# Side-chain changes in a minibinder against a cupin type-2 domain protein

The starting design was an 80-residue helical minibinder, modelled against a cupin type-2 domain-containing protein from Thermodesulfobacteriota. Its second and third helices lay across a surface made mostly of loops.

Target sequence: MQLFSLFDTGAVIADGAAKSAADLPWHQHPAFAGVALKHLLTGAETGGAFSVHLVRLEPGSEIGDHVHETSWELHEVASGSGECLLEGRAIPYVPGRIAVMPLKAAHRVRAGEDGLCLLAKFVPALL

Starting binder: SLSEQVEEGIEITRRMKKEKKYGPDNLMKVIYYAYLIAGGDEELYDELVKAANDKKRSLDDVLKDVLEALEEAKEELERQ

Computed backbone of the complex, before any changes:
């Protein structure tokens, strides 16, 4: 079983309680077709300190060019392939790649032919 | 608290409409907050996302719907 699937179905322990990631919904990103998120941890559980999300891009789909005005974002590539364009610099995304999206840095992420799965963490919390 | 989430959602939605800045983070926040306030209503979430991507609707129209839902929730909380 791939590690991404383990996070998609595993226990999430926070705020003195446990929940199953399997019970959390996949939500389509309202701005980027073919991109879905599962919100494992939000600011509600972390006092706003950070949030943690699973991100799934369909083959050939793209998280278009954008910035985060108030948060740093960490990407951890779990499966598939793709490319991040970070302020004009191309970063290949392969399993095991870790990349930082600094505050206000323009970036986009494109999935390869096999799709792309990554964890996204925001400091402070996105949600 | 639910009240704090409603107030934040109203503030973000009004700012997005006033500034005409429909960034992806804020769009996700306001749709997500509407979903939470509706008690985790997945059909509402999907409808709002569909509306946001409908070529016959502007994002301003979608944010109007979200703002109305948030303002109704605020009024209901104030009556309690």
């Amino acid at each position: 079983m791939q590690l991404f699937s383990l996070f998609d179905t595993g226990a999430v322990i926070a705020d003195g309680a446990a929940k199953s990631a399997a019970d959390l919904p996949w939500h389509q990103h309202p701005a980027f077709a073919g991109v879905a998120l599962k919100h494992l941890l939000t600011g509600a559980e972390t006092g706003g300190a950070f949030s943690v999300h699973l991100v799934r891009l369909e083959p050939g789909s793209e998280i278009g060019d954008h910035v985060h005005e108030t948060s740093w974002e960490l990407h951890e590539v779990a499966s598939g392939s793709g490319e991040c364009l970070l302020e004009g610099r191309a970063i290949p995304y392969v399993p095991g790649r870790i990349a930082v999206m600094p505050l206000k840095a323009a970036h986009r992420v494109r999935a390869g032919e096999d799709g792309l799965c990554l964890l996204a963490k925001f400091v402070p919390a996105l949600l | 608290s639910l009240s704090e989430q409603v107030e934040e959602g109203i503030e973000i939605t009004r700012r997005m409409k006033k500034e005409k800045k429909y960034g992806p983070d804020n769009l996700m926040k306001v749709i997500y907050y509407a979903y939470l306030i509706a008690g985790g209503d997945e059909e509402l979430y999907d409808e709002l996302v569909k509306a946001a991507n409908d070529k016959k609707r502007s994002l301003d129209d979608v944010l109007k719907d979200v703002l109305e839902a948030l303002e109704e929730a605020k009024e209901e909380l104030e009556r309690q």

Both helices met the target loop around H27 and P30. Helix 2 also reached the target's strand residues L37 and H39, its loop histidines H66 and H68, and its terminal L126 and L127.

All structures and outcomes here are computed predictions, plausible but untested by experiment. Each candidate was built from, and compared with, the best design so far, called the template. Residues belong to the binder unless marked as the target's.

## E42D

For the E42D candidate, predicted affinity held steady. On helix 3, E42 had touched target P25 and hydrogen-bonded to target H27. The shorter aspartate kept the bond and gave up the proline contact, suggesting that the latter mattered little. The template kept E42.

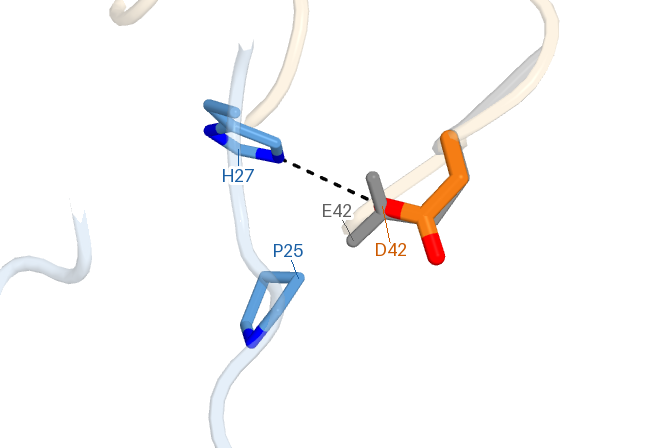
E42D beside target P25 and H27, with the old side chain gray, the new one orange and target residues blue. These views use one predicted model apiece and draw its polar contacts as dashes; only those that persist from model to model count as bonds in the text.

## D25K+Y35F

With D25K+Y35F on the binder, predicted binding was down against the template. On helix 2, K25 lay against target H68 and L126 but lacked the aspartate's hydrogen bond to H68, and K29 lost contact with target L126. F35 still met target H27. The missing bond was a plausible cause, though neither change was tested alone. Neither was kept.

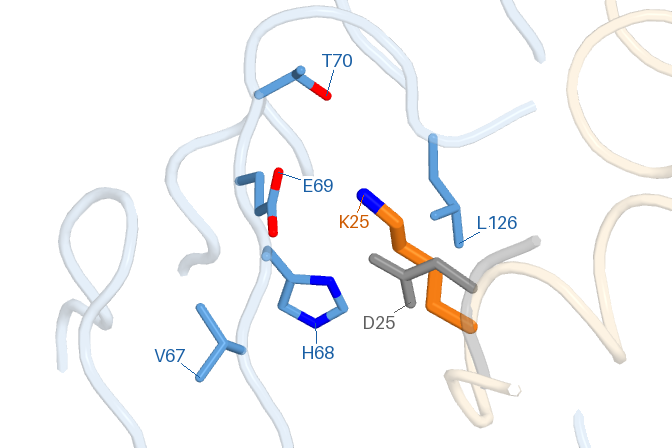
D25K near target V67, H68, E69, T70 and L126.

## Y35L+Y45M

Y35L+Y45M left the binder's modelled hold on the target far looser. Y45, on helix 3, had rested against target H27 and hydrogen-bonded to the backbone of target Q28, whereas methionine made no lasting contact. The bond from E42 to target H27 and the contact of V49 with target P30 also disappeared. Because L35 still reached target H27, losing Y45 seemed the likelier cause. The pair was dropped.

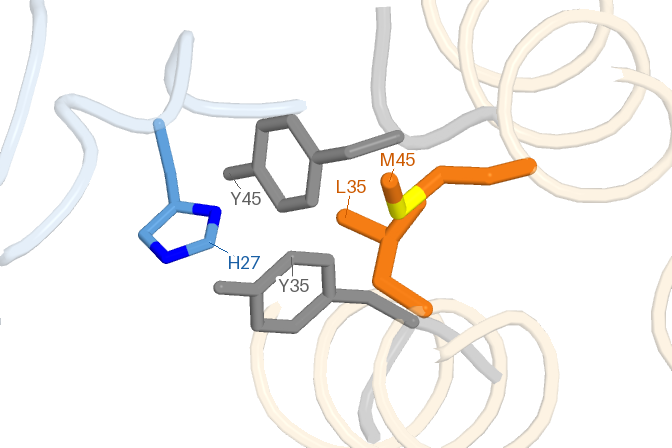
Y35L+Y45M at target H27, with the old binder superimposed on the new pose.

## M28L+N53L

Following M28L+N53L, the binder was predicted to bind far more strongly. On helix 2, L28 kept methionine's contacts with target H29, P30 and L37, though not L127. On helix 3, N53 had offered a hydrogen bond to the backbone of target P30; leucine instead nestled along target Q28, P30, A31, F32 and A33. A52 also reached target P30, while K29 no longer rested against target L126.

Broader nonpolar coverage of the loop may have helped, as may the less flexible side chain at position 28, but their shares could not be separated. This candidate became the template.

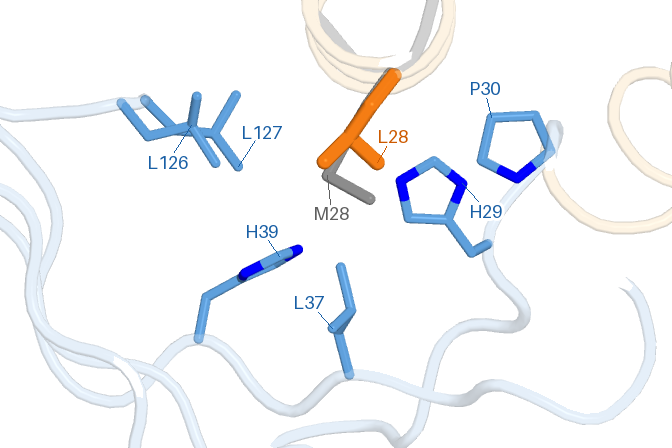
M28L among target H29, P30, L37, H39, L126 and L127.

## L53F

The predicted result of L53F was a loss in affinity. Phenylalanine still covered target P30 through A33 but missed target Q28, and A52 parted from target P30. The rigid ring may have been too bulky for the helix to sit closely against the loop. L53 stayed.

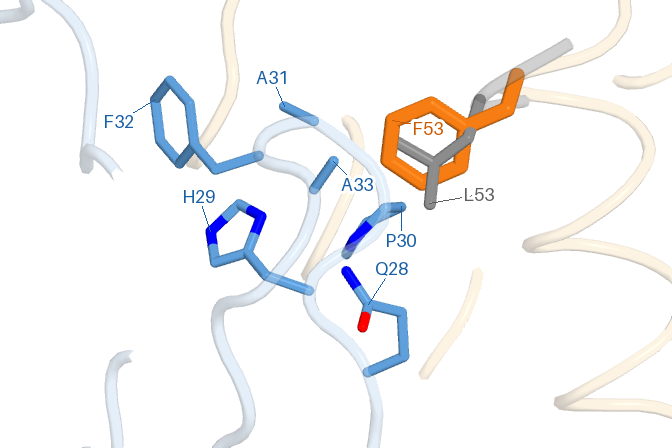
L53F beside the target stretch from Q28 to A33.

## L28F+Y32A

For L28F+Y32A, computed affinity declined sharply. The candidate could not be placed reliably on the target, so its contacts were unknown. In the template, L28 met target H29, P30 and L37, while Y32, a turn along helix 2, met target H27, H39 and L127. Crowding the first site, emptying the second, or both could explain the loss. The template was unchanged.

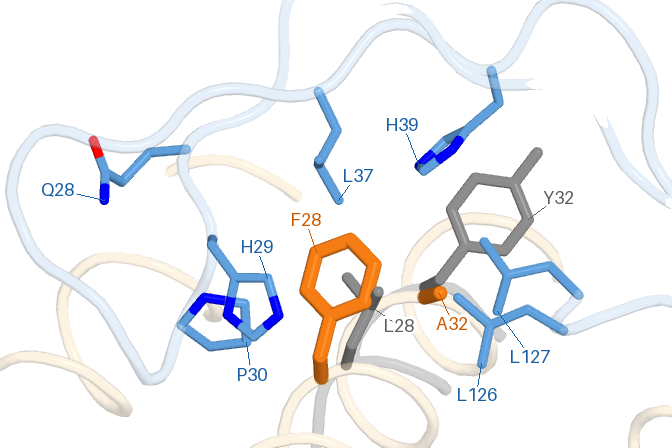
L28F+Y32A overlaid on the template's pose, near target H29, P30, L37, H39 and L127.

## L27F+K29E

L27F+K29E sent predicted binding far below the template's, and no dependable bound arrangement emerged. On helix 2, L27 had touched target P30, while K29 had bonded to the backbone of target L126 and leaned on target L127. The ring may have crowded the loop, or the reversed charge may have suited the end of the target chain poorly. Both changes were discarded.

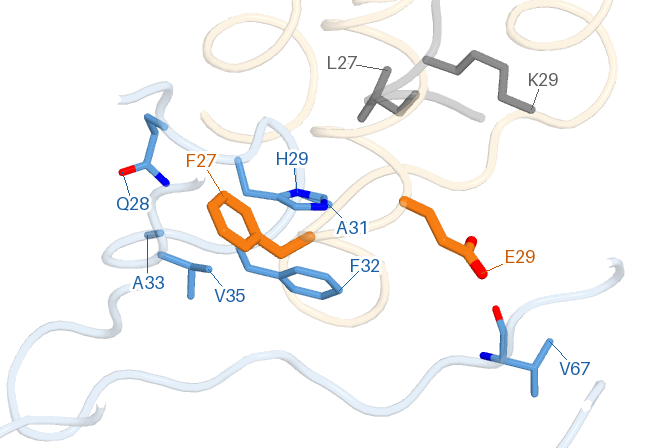
L27F+K29E overlaid on the template's pose, with target Q28, H29, A31, F32 and V67 among the residues drawn.

## Y32F+E42Q

Y32F+E42Q left the modelled hold about as it was. F32 preserved the contacts with target H27, H39 and L127, and Q42 still hydrogen-bonded to target H27, though it no longer touched target P25. Neither the tyrosine hydroxyl nor the glutamate charge appeared essential. The template stood.

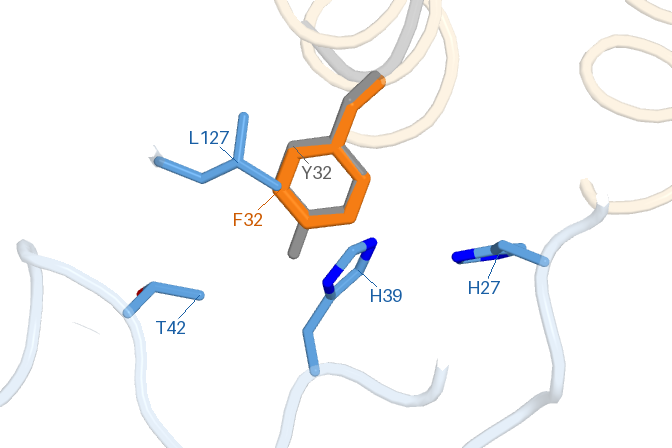
Y32F with target H27, H39, T42 and L127.

## L59M

Following L59M, the binder was expected to bind about as strongly as before. This helix 4 position made no persistent target contact with either nonpolar side chain, consistent with the neutral result. The change was not carried forward.

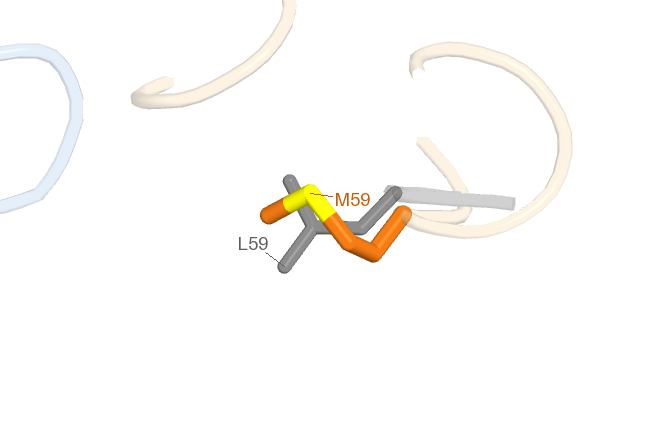
L59M, with no target residue near enough to be drawn.

## D25A+Y32A

The prediction for D25A+Y32A was a large loss in affinity, with no trustworthy placement on the target. Alanine could supply neither the hydrogen bond from D25 to target H68 nor the broad ring that Y32 set against target H27, H39 and L127. Either removal might have undermined the seating of helix 2. The pair was rejected.

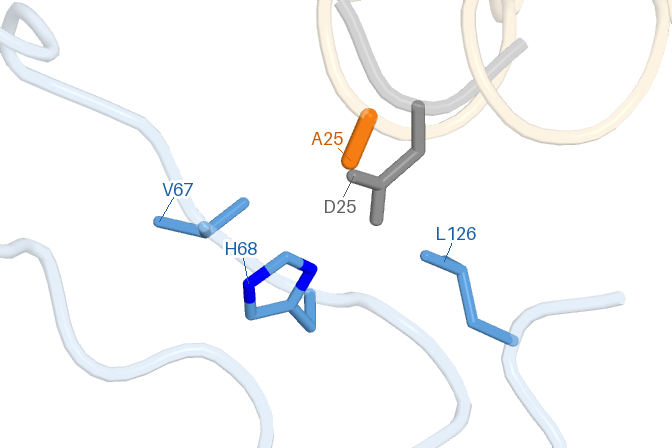
D25A near target V67, H68 and L126.

## K29Q+A52V

For K29Q+A52V, predicted affinity declined steeply. Q29 retained lysine's bond to the backbone of target L126 and its contact with target L127. V52, however, only grazed target P30, the binder shifted, and E42 lost its bond to target H27. A branched side chain may not have fitted where alanine had, although a cost from the lost lysine charge could not be excluded. Neither change was adopted.

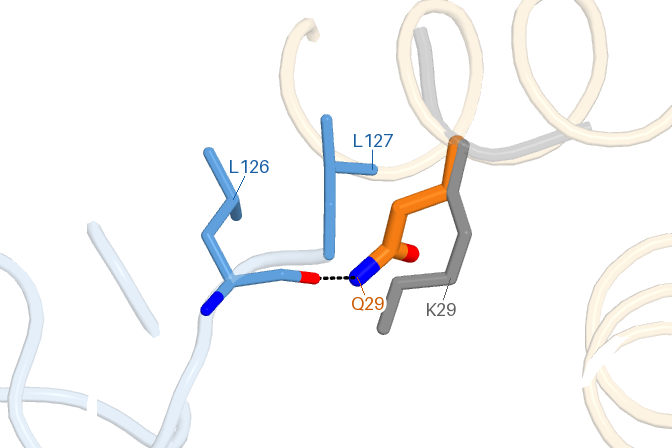
K29Q beside target L126 and L127.

## Y35S

With Y35S, computed binding was roughly flat against the template. The small serine lost tyrosine's contact with target H27. Elsewhere, P24 gained target A31 and L28 lost target L37. The ring at position 35 therefore seemed dispensable, but the template kept it.

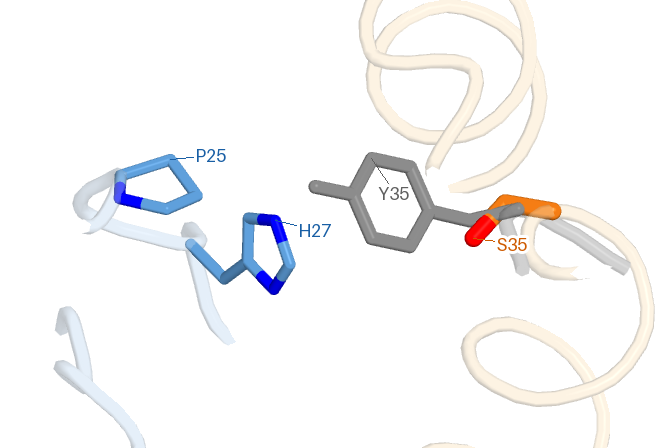
Y35S near target P25 and H27.

## P24H+Y45N

P24H+Y45N left the predicted hold much looser. On helix 2, H24 kept target F32 but exchanged target H66 for A31. N45 scarcely reached target H27 and lacked the bond to the backbone of target Q28. E42 lost its contacts with target P25 and H27, and L28 lost target L37. The result again suggested a role for Y45, though replacing the proline may also have contributed. The pair was set aside.

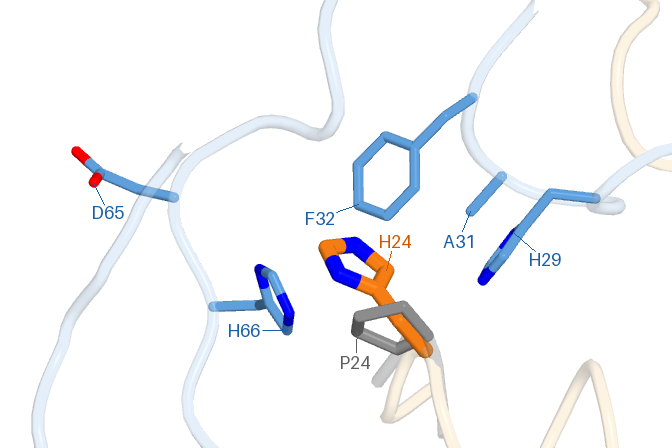
P24H among target H29, A31, F32, D65 and H66.

## E42G+Y45R

Following E42G+Y45R, the binder was predicted to bind more weakly. G42 had no stable target contact, and R45 hydrogen-bonded to target H27 without reproducing tyrosine's ring contact or its bond to target Q28. Helix 2 gained contacts with target P25, A31 and T42, but P24 and D25 no longer rested against target H66 and H68, respectively. The new interactions apparently did not repay the losses, and the template remained.

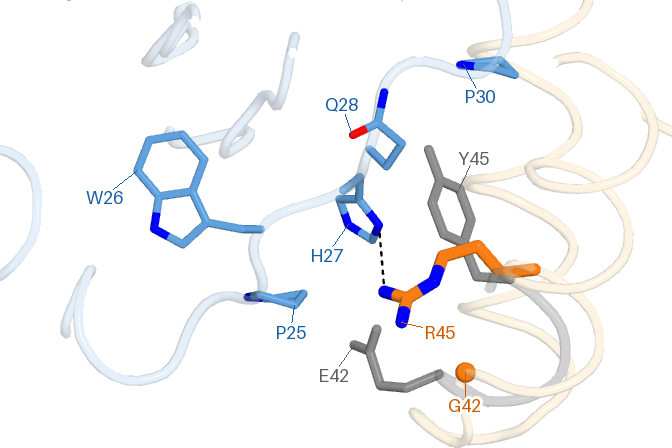
E42G+Y45R alongside target P25, W26, H27, Q28 and P30.

## Y35E

The prediction for Y35E was no real difference in affinity. E35 touched target H27 and hydrogen-bonded to it, but E42 lost its own bond to that histidine, and L28 lost target L37. One carboxylate seemed merely to have replaced another as the histidine's partner. Y35 was retained.

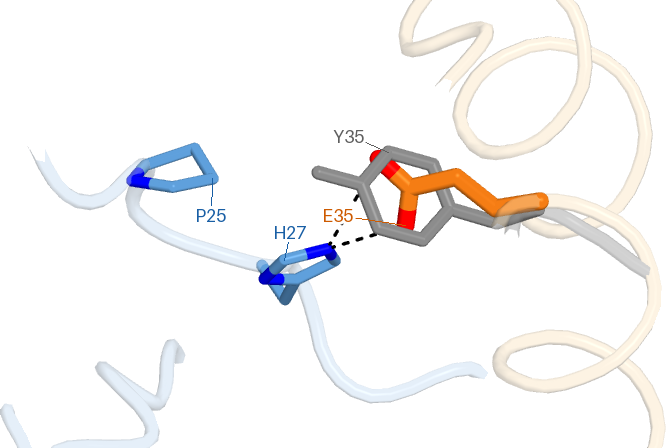
Y35E beside target P25 and H27.

## L53Q

For L53Q, modelled affinity held about steady. Glutamine touched target P30 and hydrogen-bonded to the backbone of target H29, while leucine's wider coverage and the contact of A52 with target P30 were lost. The bond may have compensated, so a nonpolar side chain did not appear obligatory here. The template kept L53.

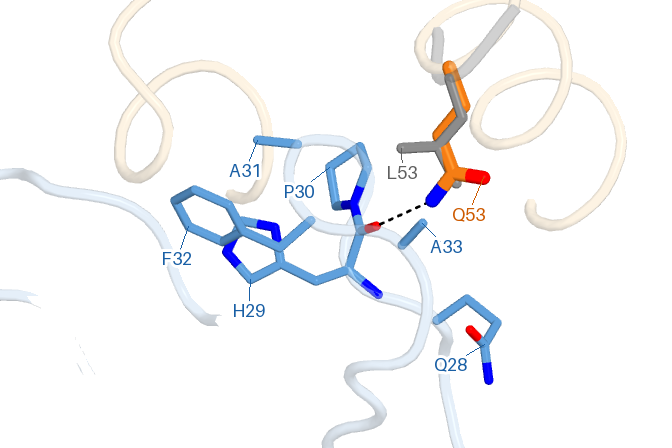
L53Q along target Q28 through A33.

## I37G

With I37G on the binder, predicted binding was up against the template. Neither isoleucine nor glycine at this helix 2 position made sustained contact with the target, so the contacts did not explain the gain. Glycine usually destabilizes helices, which makes the result hard to generalize. This candidate became the template.

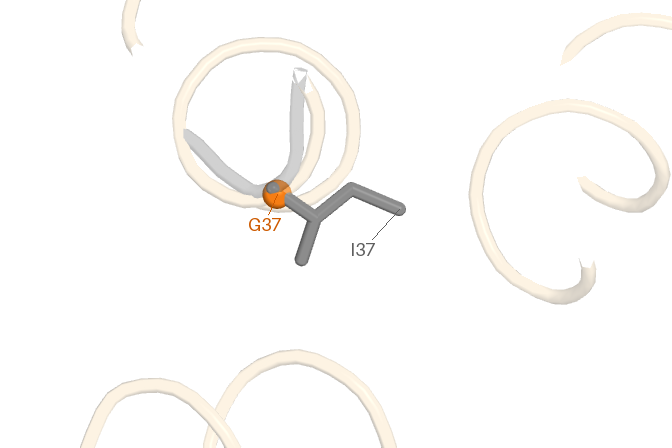
I37G, with no target residue close enough to appear.

## The resulting design and the target's preferences

The best design carried M28L+I37G+N53L. Its predicted binding was far better than the starting design's, and its interface was modelled with confidence.

Final binder: SLSEQVEEGIEITRRMKKEKKYGPDNLLKVIYYAYLGAGGDEELYDELVKAALDKKRSLDDVLKDVLEALEEAKEELERQ

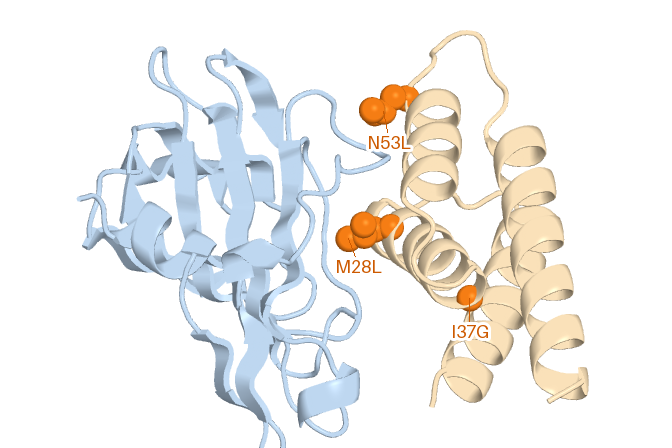
The whole final complex, with the target pale blue, the binder pale orange and side chains differing from the start as orange spheres.

The predictions favored close, mostly nonpolar coverage of the loop around target P30, supplied by L27, L28, I31, V49, A52 and L53. Leucines at positions 28 and 53 gave a large gain together, and position 53 also accepted a glutamine that bonded to the target backbone. Around target H27, the favored designs had an aromatic ring at position 32 and tyrosine at 45. They also kept P24 against target F32, D25 bonded to target H68, and K29 at the end of the target chain. Positions 35 and 42 were more permissive, accepting serine or glutamate at 35 and aspartate or glutamine at 42. Away from the interface, G37 was favored for unexplained reasons.

The predictions argued against phenylalanine at position 53. They also disfavored every candidate that enlarged L27, L28 or A52, cut Y32 to alanine, or replaced P24, D25, K29 or Y45, although those changes came only in pairs and their individual costs remained uncertain.